Antibody mutations at the interface with Rpo4

The target is DNA-directed RNA polymerase subunit Rpo4 from Thermoprotei: MPEVLSEKMITIAEVKKILEDSMKKGELNSIQLITLEYARSFTKIKEDGIEEVRRFLIEAKGLPEEVAIQIMNIMPKSIEELRTILATVSKTFTTEELTEIINELDKYRKE

The starting antibody Fv has a heavy chain (HC) and a light chain (LC), each numbered sequentially: VH: QVQLQESGPGLVKPSETLSLTCTVSGFSVSYYNLHWVRQAPGKGLEWLGVIYSQEVAKYNTPFTSRLTISVDTSKNQFSLKLSSVTAADTAVYYCAREKKGAFDHWGQGTLVTVSS VL: EIVLTQSPDFQSVTPKEKVTITCRASQSVIKMLHWYQQKPDQSPKLLIKHATTLQSGIPSRFSGSGSGTDFTLTINSLEAEDAATYYCQQTLGSIVTFGQGTKLEIK

Computed backbone of the complex, before any changes:
Amino acid sequence: MPEVLSEKMITIAEVKKILEDSMKKGELNSIQLITLEYARSFTKIKEDGIEEVRRFLIEAKGLPEEVAIQIMNIMPKSIEELRTILATVSKTFTTEELTEIINELDKYRKE
Amino acid sequence: QVQLQESGPGLVKPSETLSLTCTVSGFSVSYYNLHWVRQAPGKGLEWLGVIYSQEVAKYNTPFTSRLTISVDTSKNQFSLKLSSVTAADTAVYYCAREKKGAFDHWGQGTLVTVSS
Amino acid sequence: EIVLTQSPDFQSVTPKEKVTITCRASQSVIKMLHWYQQKPDQSPKLLIKHATTLQSGIPSRFSGSGSGTDFTLTINSLEAEDAATYYCQQTLGSIVTFGQGTKLEIK
Repeated sequence: MPEVLSEKMITIAEVKKILEDSMKKGELNSIQLITLEYARSFTKIKEDGIEEVRRFLIEAKGLPEEVAIQIMNIMPKSIEELRTILATVSKTFTTEELTEIINELDKYRKE
Repeated sequence: QVQLQESGPGLVKPSETLSLTCTVSGFSVSYYNLHWVRQAPGKGLEWLGVIYSQEVAKYNTPFTSRLTISVDTSKNQFSLKLSSVTAADTAVYYCAREKKGAFDHWGQGTLVTVSS
Repeated sequence: EIVLTQSPDFQSVTPKEKVTITCRASQSVIKMLHWYQQKPDQSPKLLIKHATTLQSGIPSRFSGSGSGTDFTLTINSLEAEDAATYYCQQTLGSIVTFGQGTKLEIK
């Protein structure tokens, strides 16, 4: 019955937002509620930072979309953690660039 | 209990280097981004730069050639050096702590006068 | 550089009245906009962070609103101790800027 019109990679935070918006419009079924609880547990970025951080990582830092999504899902706290995520990217990043990424994430990190 | 305190000479001669230290207590300099801001007499606030908790500094564009911000984690301090000063650098200098973009704690400020 | 323009530059107000100060950014800062109060011969004090969040210890008569480019600080029942200069600040990205300030005086 549902028709797939398009597909896009999304973050855990975006899943949380979609399901919370759906819950405002009606009740969620049991699978959706379990998914929402998972998304609430693992969302580490504030809602108002999702679009800005995504654009920053992809457009300003030139990261592949898959890597940007991984960064937003993990929300690394250190340059060392960030380097681990970036290990498969061929671009070399300076310490200044990595610091800028971490500090942009920190502005929107959920407590 | 969080406190920041600026210290350094209040008078600096033109062309010399202005040097200030901010001593902090109630938190570690290694966990926060730390900023310098100045205010010329009767004027507004001017951001000078930051030292990130990763010990990387970033400076406001007009100051990139003259300004150095550094941290000494063993003393729980960070410092400012501004070279080749002129009368235009006369101001109250503040250090401040950033938490998620907002500067939630400021030092009391120290007046630095550039005069012969 | 993101320029912040405050309005008005100066305002003389009567106690217990409502005061509104605006800050306009030259480009969107989302909610990375903060408000500070500075009394004469004192350091700035954070009032509102992230456009709308009241800082701990700040009286509830202060509130902030807005997102994007247009922001407002409101003082809902002005007290004599609120005579000060108020600054907005943006911290989107790595370069920080302040508004030019708004001075409030008590009639």

All structures and changes in binding here are predicted by a computational model, not measured.

What happens if we mutate LC serine 94 to threonine? Computed binding stays about level, and the starting design remains the running best. In the third LC binding loop, Ser94 only grazes target Lys107. Threonine adds a methyl group and brushes target Glu100 as well, but neither contact is substantial.

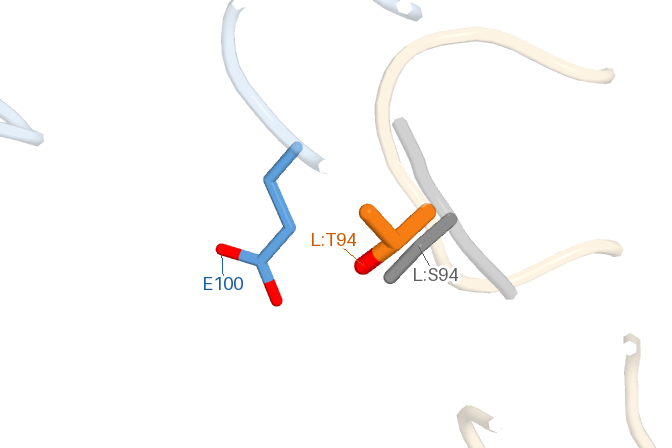
LC serine 94 to threonine beside target Glu100, with the old side chain in gray, the new in orange and the target in blue. Here and below, any dashes link polar atoms that lie close in one sampled model; the text counts only contacts that most of the models share.

How about its neighbor, with LC glycine 93 to aspartate? This design ranks worse and is dropped. Gly93 makes a backbone hydrogen bond to target Lys107, whereas the aspartate design cannot be placed reliably. An acid might seem a good partner for lysine, but target Glu104 is also near, so repulsion or crowding may be responsible.

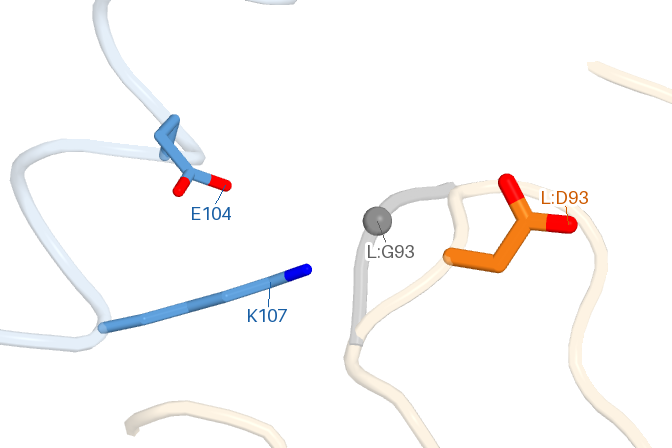
LC glycine 93 to aspartate, with target Glu104 and Lys107.

Does removing a side chain from this loop matter, as in LC threonine 91 to glycine? The mutation is predicted to be tolerated, with no real gain, and is not kept. The hydrogen bond to target Lys107 uses the backbone of position 91, so glycine makes it too, and HC Lys100 now also rests against that lysine. The threonine side chain apparently contributes little.

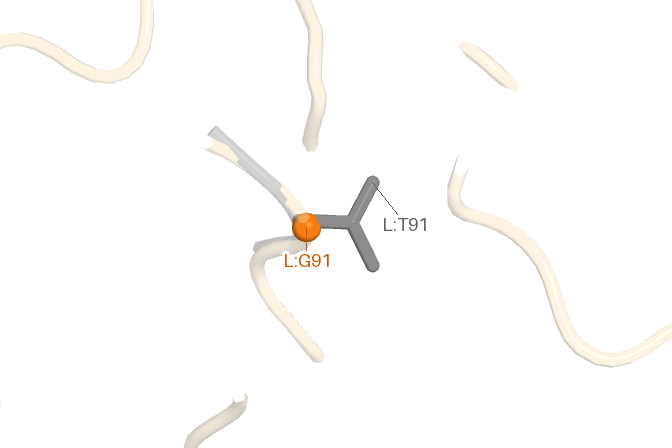
LC threonine 91 to glycine, with no target residue near enough to draw.

In the first HC loop, what would you expect from HC asparagine 33 to proline? Computed binding goes down sharply, so asparagine stays. Asn33 hydrogen bonds to target Asn103, and with proline the model finds no dependable arrangement of the complex. Proline lacks a polar side chain and restricts the backbone, either of which could explain the loss.

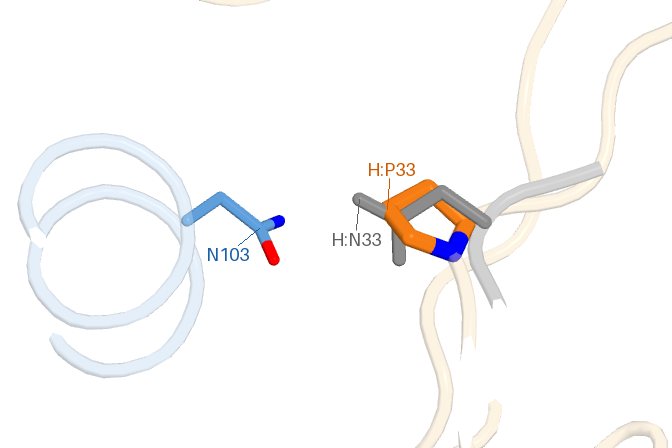
HC asparagine 33 to proline, with target Asn103.

What if we try LC threonine 91 to histidine? The design ranks far better and becomes the running best. His91 keeps the backbone hydrogen bond to target Lys107 and also lies against that residue. Lysine has a long hydrocarbon stem beneath its charge, and a flat ring probably covers it in a way that neither threonine nor glycine can.

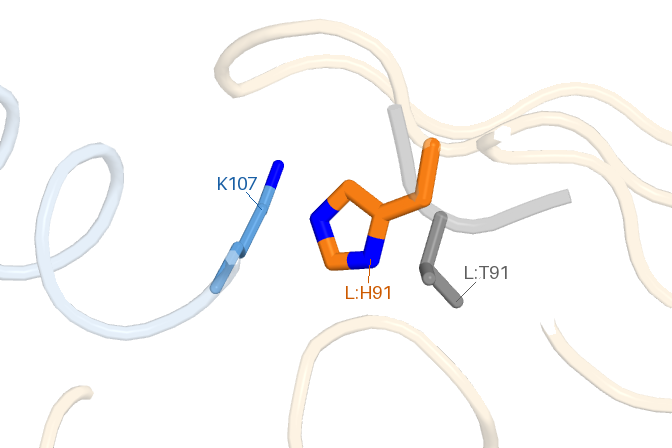
LC threonine 91 to histidine, with target Lys107.

With that histidine in place, how does HC glycine 101 to tyrosine fare? It is predicted to be very damaging and is set aside. Gly101, in the third HC loop, just reaches target Lys107, while the tyrosine design has no well-defined position on the target. A likely reading is that the loop runs too close to the target helix to admit a large side chain.

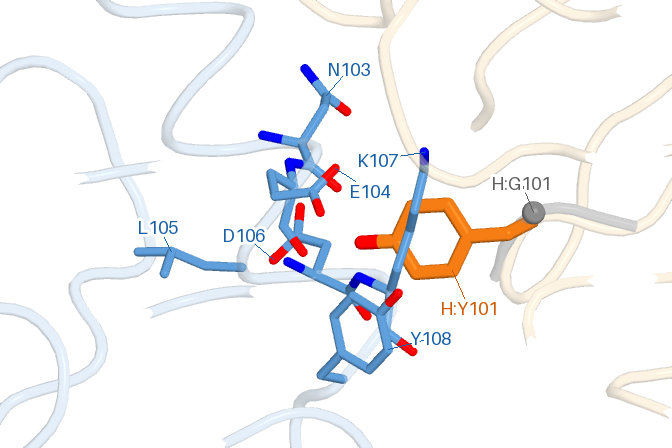
HC glycine 101 to tyrosine, laid onto the earlier design's pose, with target residues Asn103 through Tyr108.

Over in the first LC loop, what comes of LC isoleucine 30 to glycine? Computed binding goes up, and this becomes the running best. Ile30 leans on target Glu52, which glycine hardly reaches. LC Leu92 also loses its contact with Glu52, while HC Lys100 gains one with target Lys107. Taking a greasy group away from an acid may help, or the antibody may settle differently; the contacts alone do not decide it.

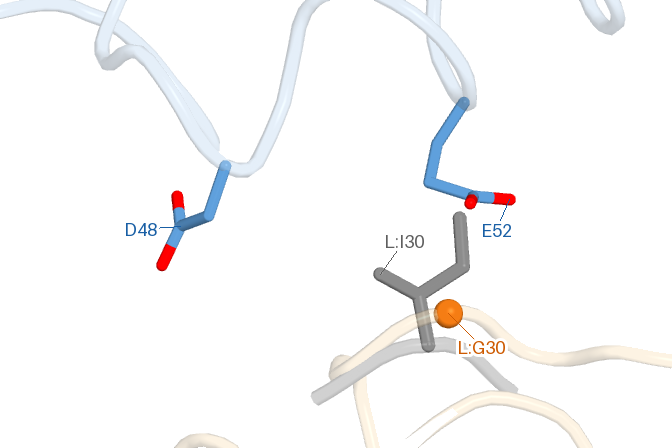
LC isoleucine 30 to glycine, with target Asp48 and Glu52.

Suppose we combine HC glycine 101 to glutamate with LC glycine 93 to tyrosine? The pair ranks far worse, and both glycines stay. In the running best, HC Gly101 skims target Lys107, and the LC Gly93 backbone hydrogen bonds to target Glu104 and Lys107. The double mutant cannot be positioned with confidence. Crowding is plausible at either site, but we cannot divide the blame.

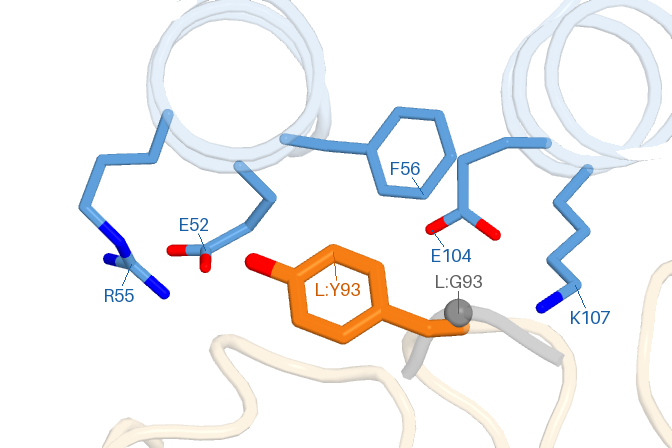
LC glycine 93 to tyrosine, laid onto the earlier design's pose, with target Glu52, Arg55, Phe56, Glu104 and Lys107.

And what of LC histidine 91 to tyrosine together with LC serine 94 to threonine? This is predicted to boost binding, and both mutations join the running best. Tyr91 preserves the backbone hydrogen bond and the packing against target Lys107. Ser94 by now rests on target Glu100, and Thr94 extends that contact to target Phe56, while LC Leu92 regains target Glu52. Threonine alone made little difference earlier, but in another background, so neither mutation can claim the gain.

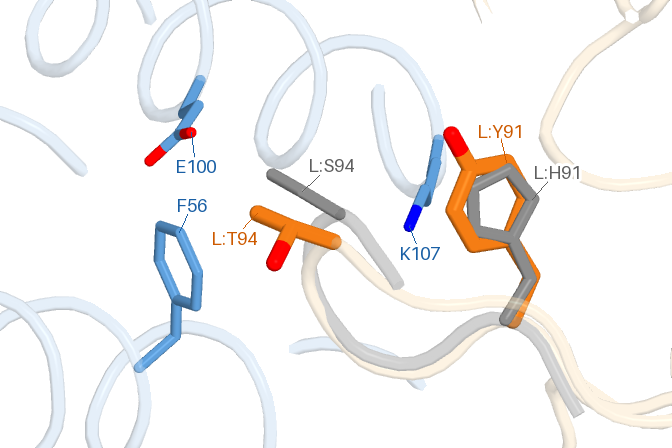
LC histidine 91 to tyrosine and LC serine 94 to threonine, with target Phe56, Glu100 and Lys107.

Which way does HC lysine 100 to tyrosine move the prediction? Computed binding goes down, so lysine is retained. Lys100 sits near the like charge of target Lys46, but it also lies along target Lys107 and hydrogen bonds to the backbone of target Arg109. Tyrosine trades all this for packing and a hydrogen bond with target Glu111. That residue ends the chain and may be a less dependable anchor.

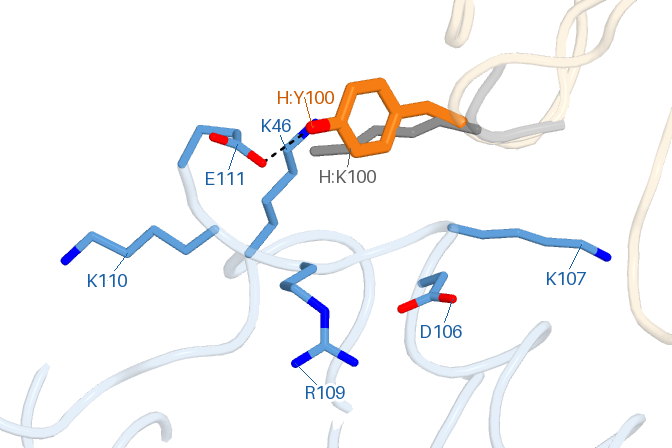
HC lysine 100 to tyrosine, with target residues including Lys46, Lys107, Arg109 and Glu111.

How does a design with LC serine 28 to tyrosine and LC glycine 93 to arginine compare? It ranks worse and is not carried forward. Position 28 stays peripheral, brushing target Glu52 and now Arg55. Arg93 forms salt bridges with target Glu52 and Glu104, touches Phe56 and keeps the backbone bond to Lys107, but loses the one to Glu104. Elsewhere, LC Thr94 leaves target Phe56 and HC Gln54 meets target Ile79. The added contacts do not explain the decline. Replacing glycine may strain the loop, though the two mutations are not separated here.

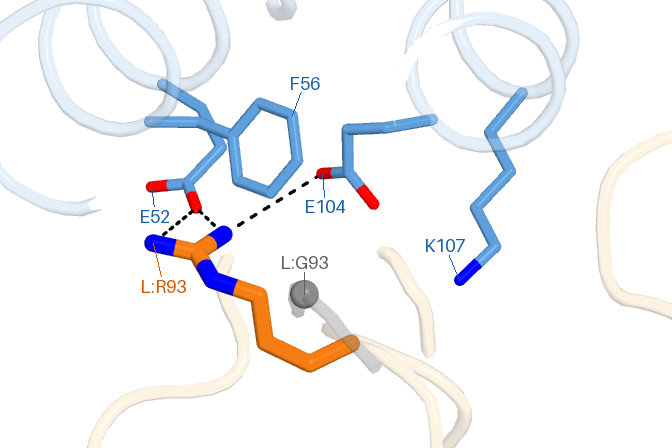
LC glycine 93 to arginine, with target Glu52, Phe56, Glu104 and Lys107.

What follows from HC glutamate 98 to histidine plus LC leucine 92 to glycine? Together they are predicted to diminish binding greatly, and neither is kept. Glu98 has only a glancing contact with target Lys107, and histidine has no lasting contact at all. Gly92 gives up leucine's hold on target Glu52 and merely skims Glu104 and Lys107. HC Lys100 also slips off target Lys107, and LC Gly93 loses its bond to target Glu104, suggesting that one or both original residues help support the loops.

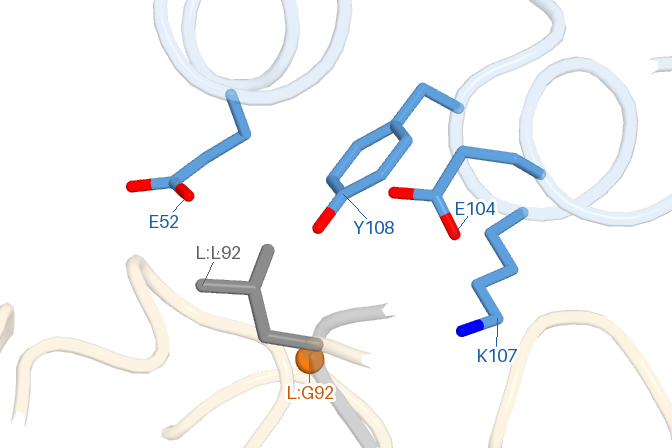
LC leucine 92 to glycine, with target Glu52, Glu104, Lys107 and Tyr108.

Where would you place HC serine 30 to threonine with HC glutamate 55 to glycine? The design ranks about the same, leaving the running best unchanged. Neither position engages the target consistently, before or after, which probably accounts for the tolerance. LC Thr94 loses its contact with target Phe56 at no evident cost.

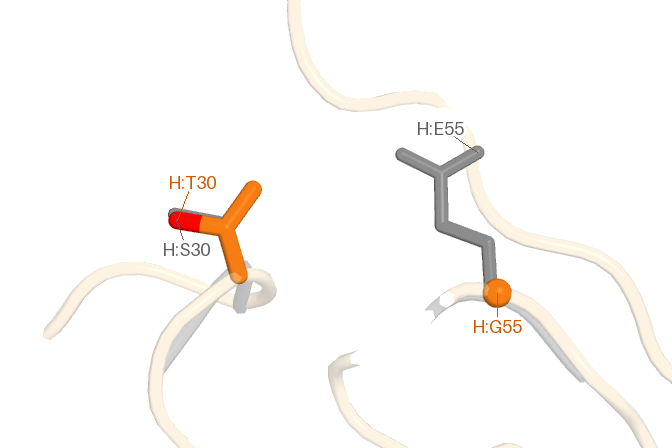
HC serine 30 to threonine and HC glutamate 55 to glycine, with no target residue near enough to draw.

In the second HC loop, what does HC tyrosine 52 to valine do? Computed binding falls steeply, and tyrosine stays. Its ring spans target Thr99 and Asn103, a helical turn apart. The valine design yields no trustworthy placement, perhaps because a short, branched side chain cannot cover the same stretch.

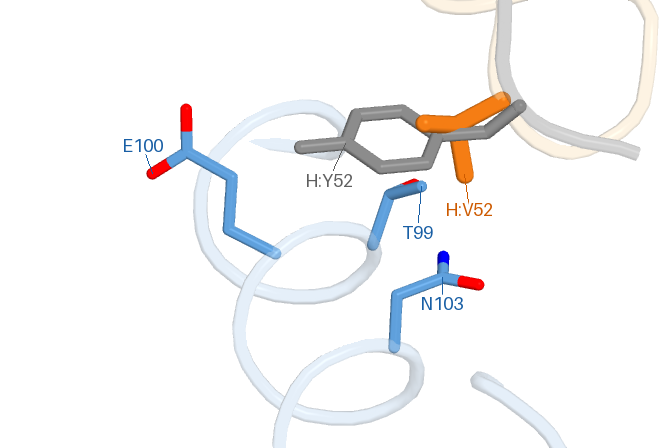
HC tyrosine 52 to valine, laid onto the earlier design's pose, with target Thr99, Glu100 and Asn103.

What about HC glutamine 54 to isoleucine, two residues along? This ranks far worse and is discarded. Gln54 sits against target Thr99 and hydrogen bonds to target Asn103. Isoleucine keeps the Thr99 contact and reaches target Ile79, but its side chain cannot hydrogen bond, and LC Lys31 also loses touch with target Asp48. The extra nonpolar contact seems a poor exchange for a polar partner to Asn103.

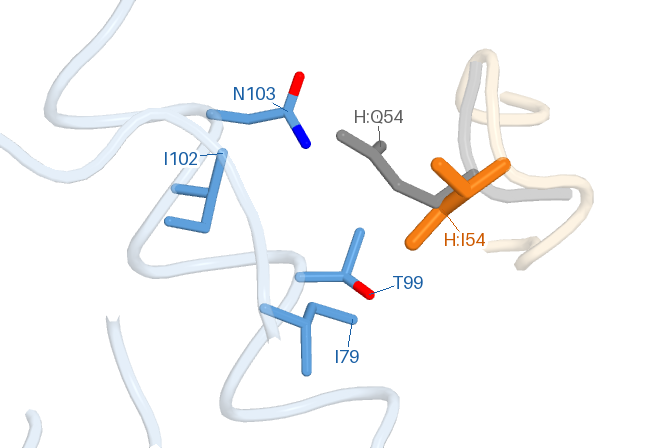
HC glutamine 54 to isoleucine, with target Ile79, Thr99, Ile102 and Asn103.

How does the same loop respond to HC valine 56 to serine? The mutation is predicted to be severely damaging, so valine remains. Val56 nestles against target Glu96 and Thr99, which the smaller, polar serine scarcely reaches. LC Gly93 also loses its bond to target Glu104, and LC Thr94 its contact with target Phe56, so valine's bulk may help seat the whole antibody.

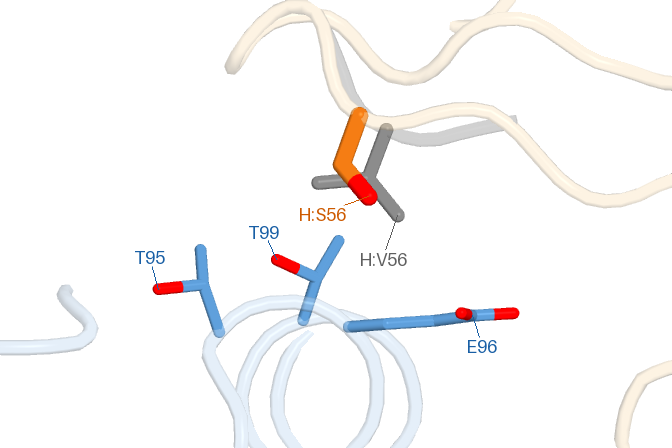
HC valine 56 to serine, with target Thr95, Glu96 and Thr99.

The best design overall ranks far better than the start and has a confidently predicted interface. It carries LC isoleucine 30 to glycine, LC threonine 91 to tyrosine (by way of histidine) and LC serine 94 to threonine: VH: QVQLQESGPGLVKPSETLSLTCTVSGFSVSYYNLHWVRQAPGKGLEWLGVIYSQEVAKYNTPFTSRLTISVDTSKNQFSLKLSSVTAADTAVYYCAREKKGAFDHWGQGTLVTVSS VL: EIVLTQSPDFQSVTPKEKVTITCRASQSVGKMLHWYQQKPDQSPKLLIKHATTLQSGIPSRFSGSGSGTDFTLTINSLEAEDAATYYCQQYLGTIVTFGQGTKLEIK

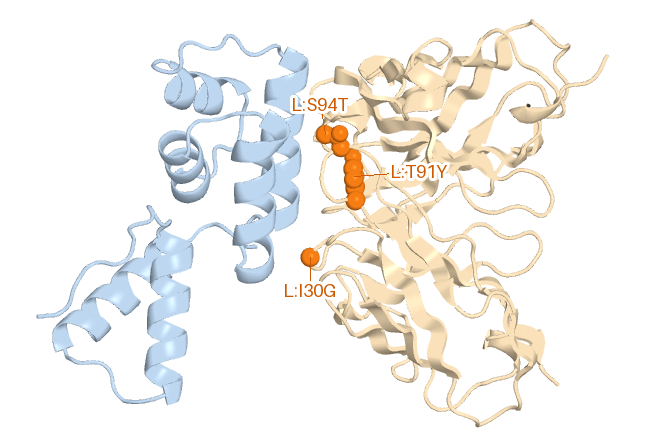
The final complex, with the target in pale blue, the antibody in pale orange and the side chains that differ from the start as orange spheres.

What, then, does Rpo4 want from a binder? The predictions favor a close fit along the target helix that carries Thr99, Asn103 and Lys107. On the HC side, that means hydrogen-bonding amides at 33 and 54 for target Asn103, an aromatic ring at 52 and a compact nonpolar side chain at 56. HC Lys100 is preferred to tyrosine where the helix ends. HC Lys58 forms salt bridges with target Glu96 and Glu100, though no mutation tests its value.

On the LC side, the predictions favor a ring at 91 against target Lys107, glycine over isoleucine at 30, and glycine at 93, whose backbone bonds to target Glu104 and Lys107. LC Lys31, Met32, Leu92 and Thr94 add packing, with no individual benefit established. The changes to avoid are bulk or charge at LC Gly93, a large side chain at HC Gly101, smaller side chains at HC 52 and 56, and loss of the polar partners of target Asn103.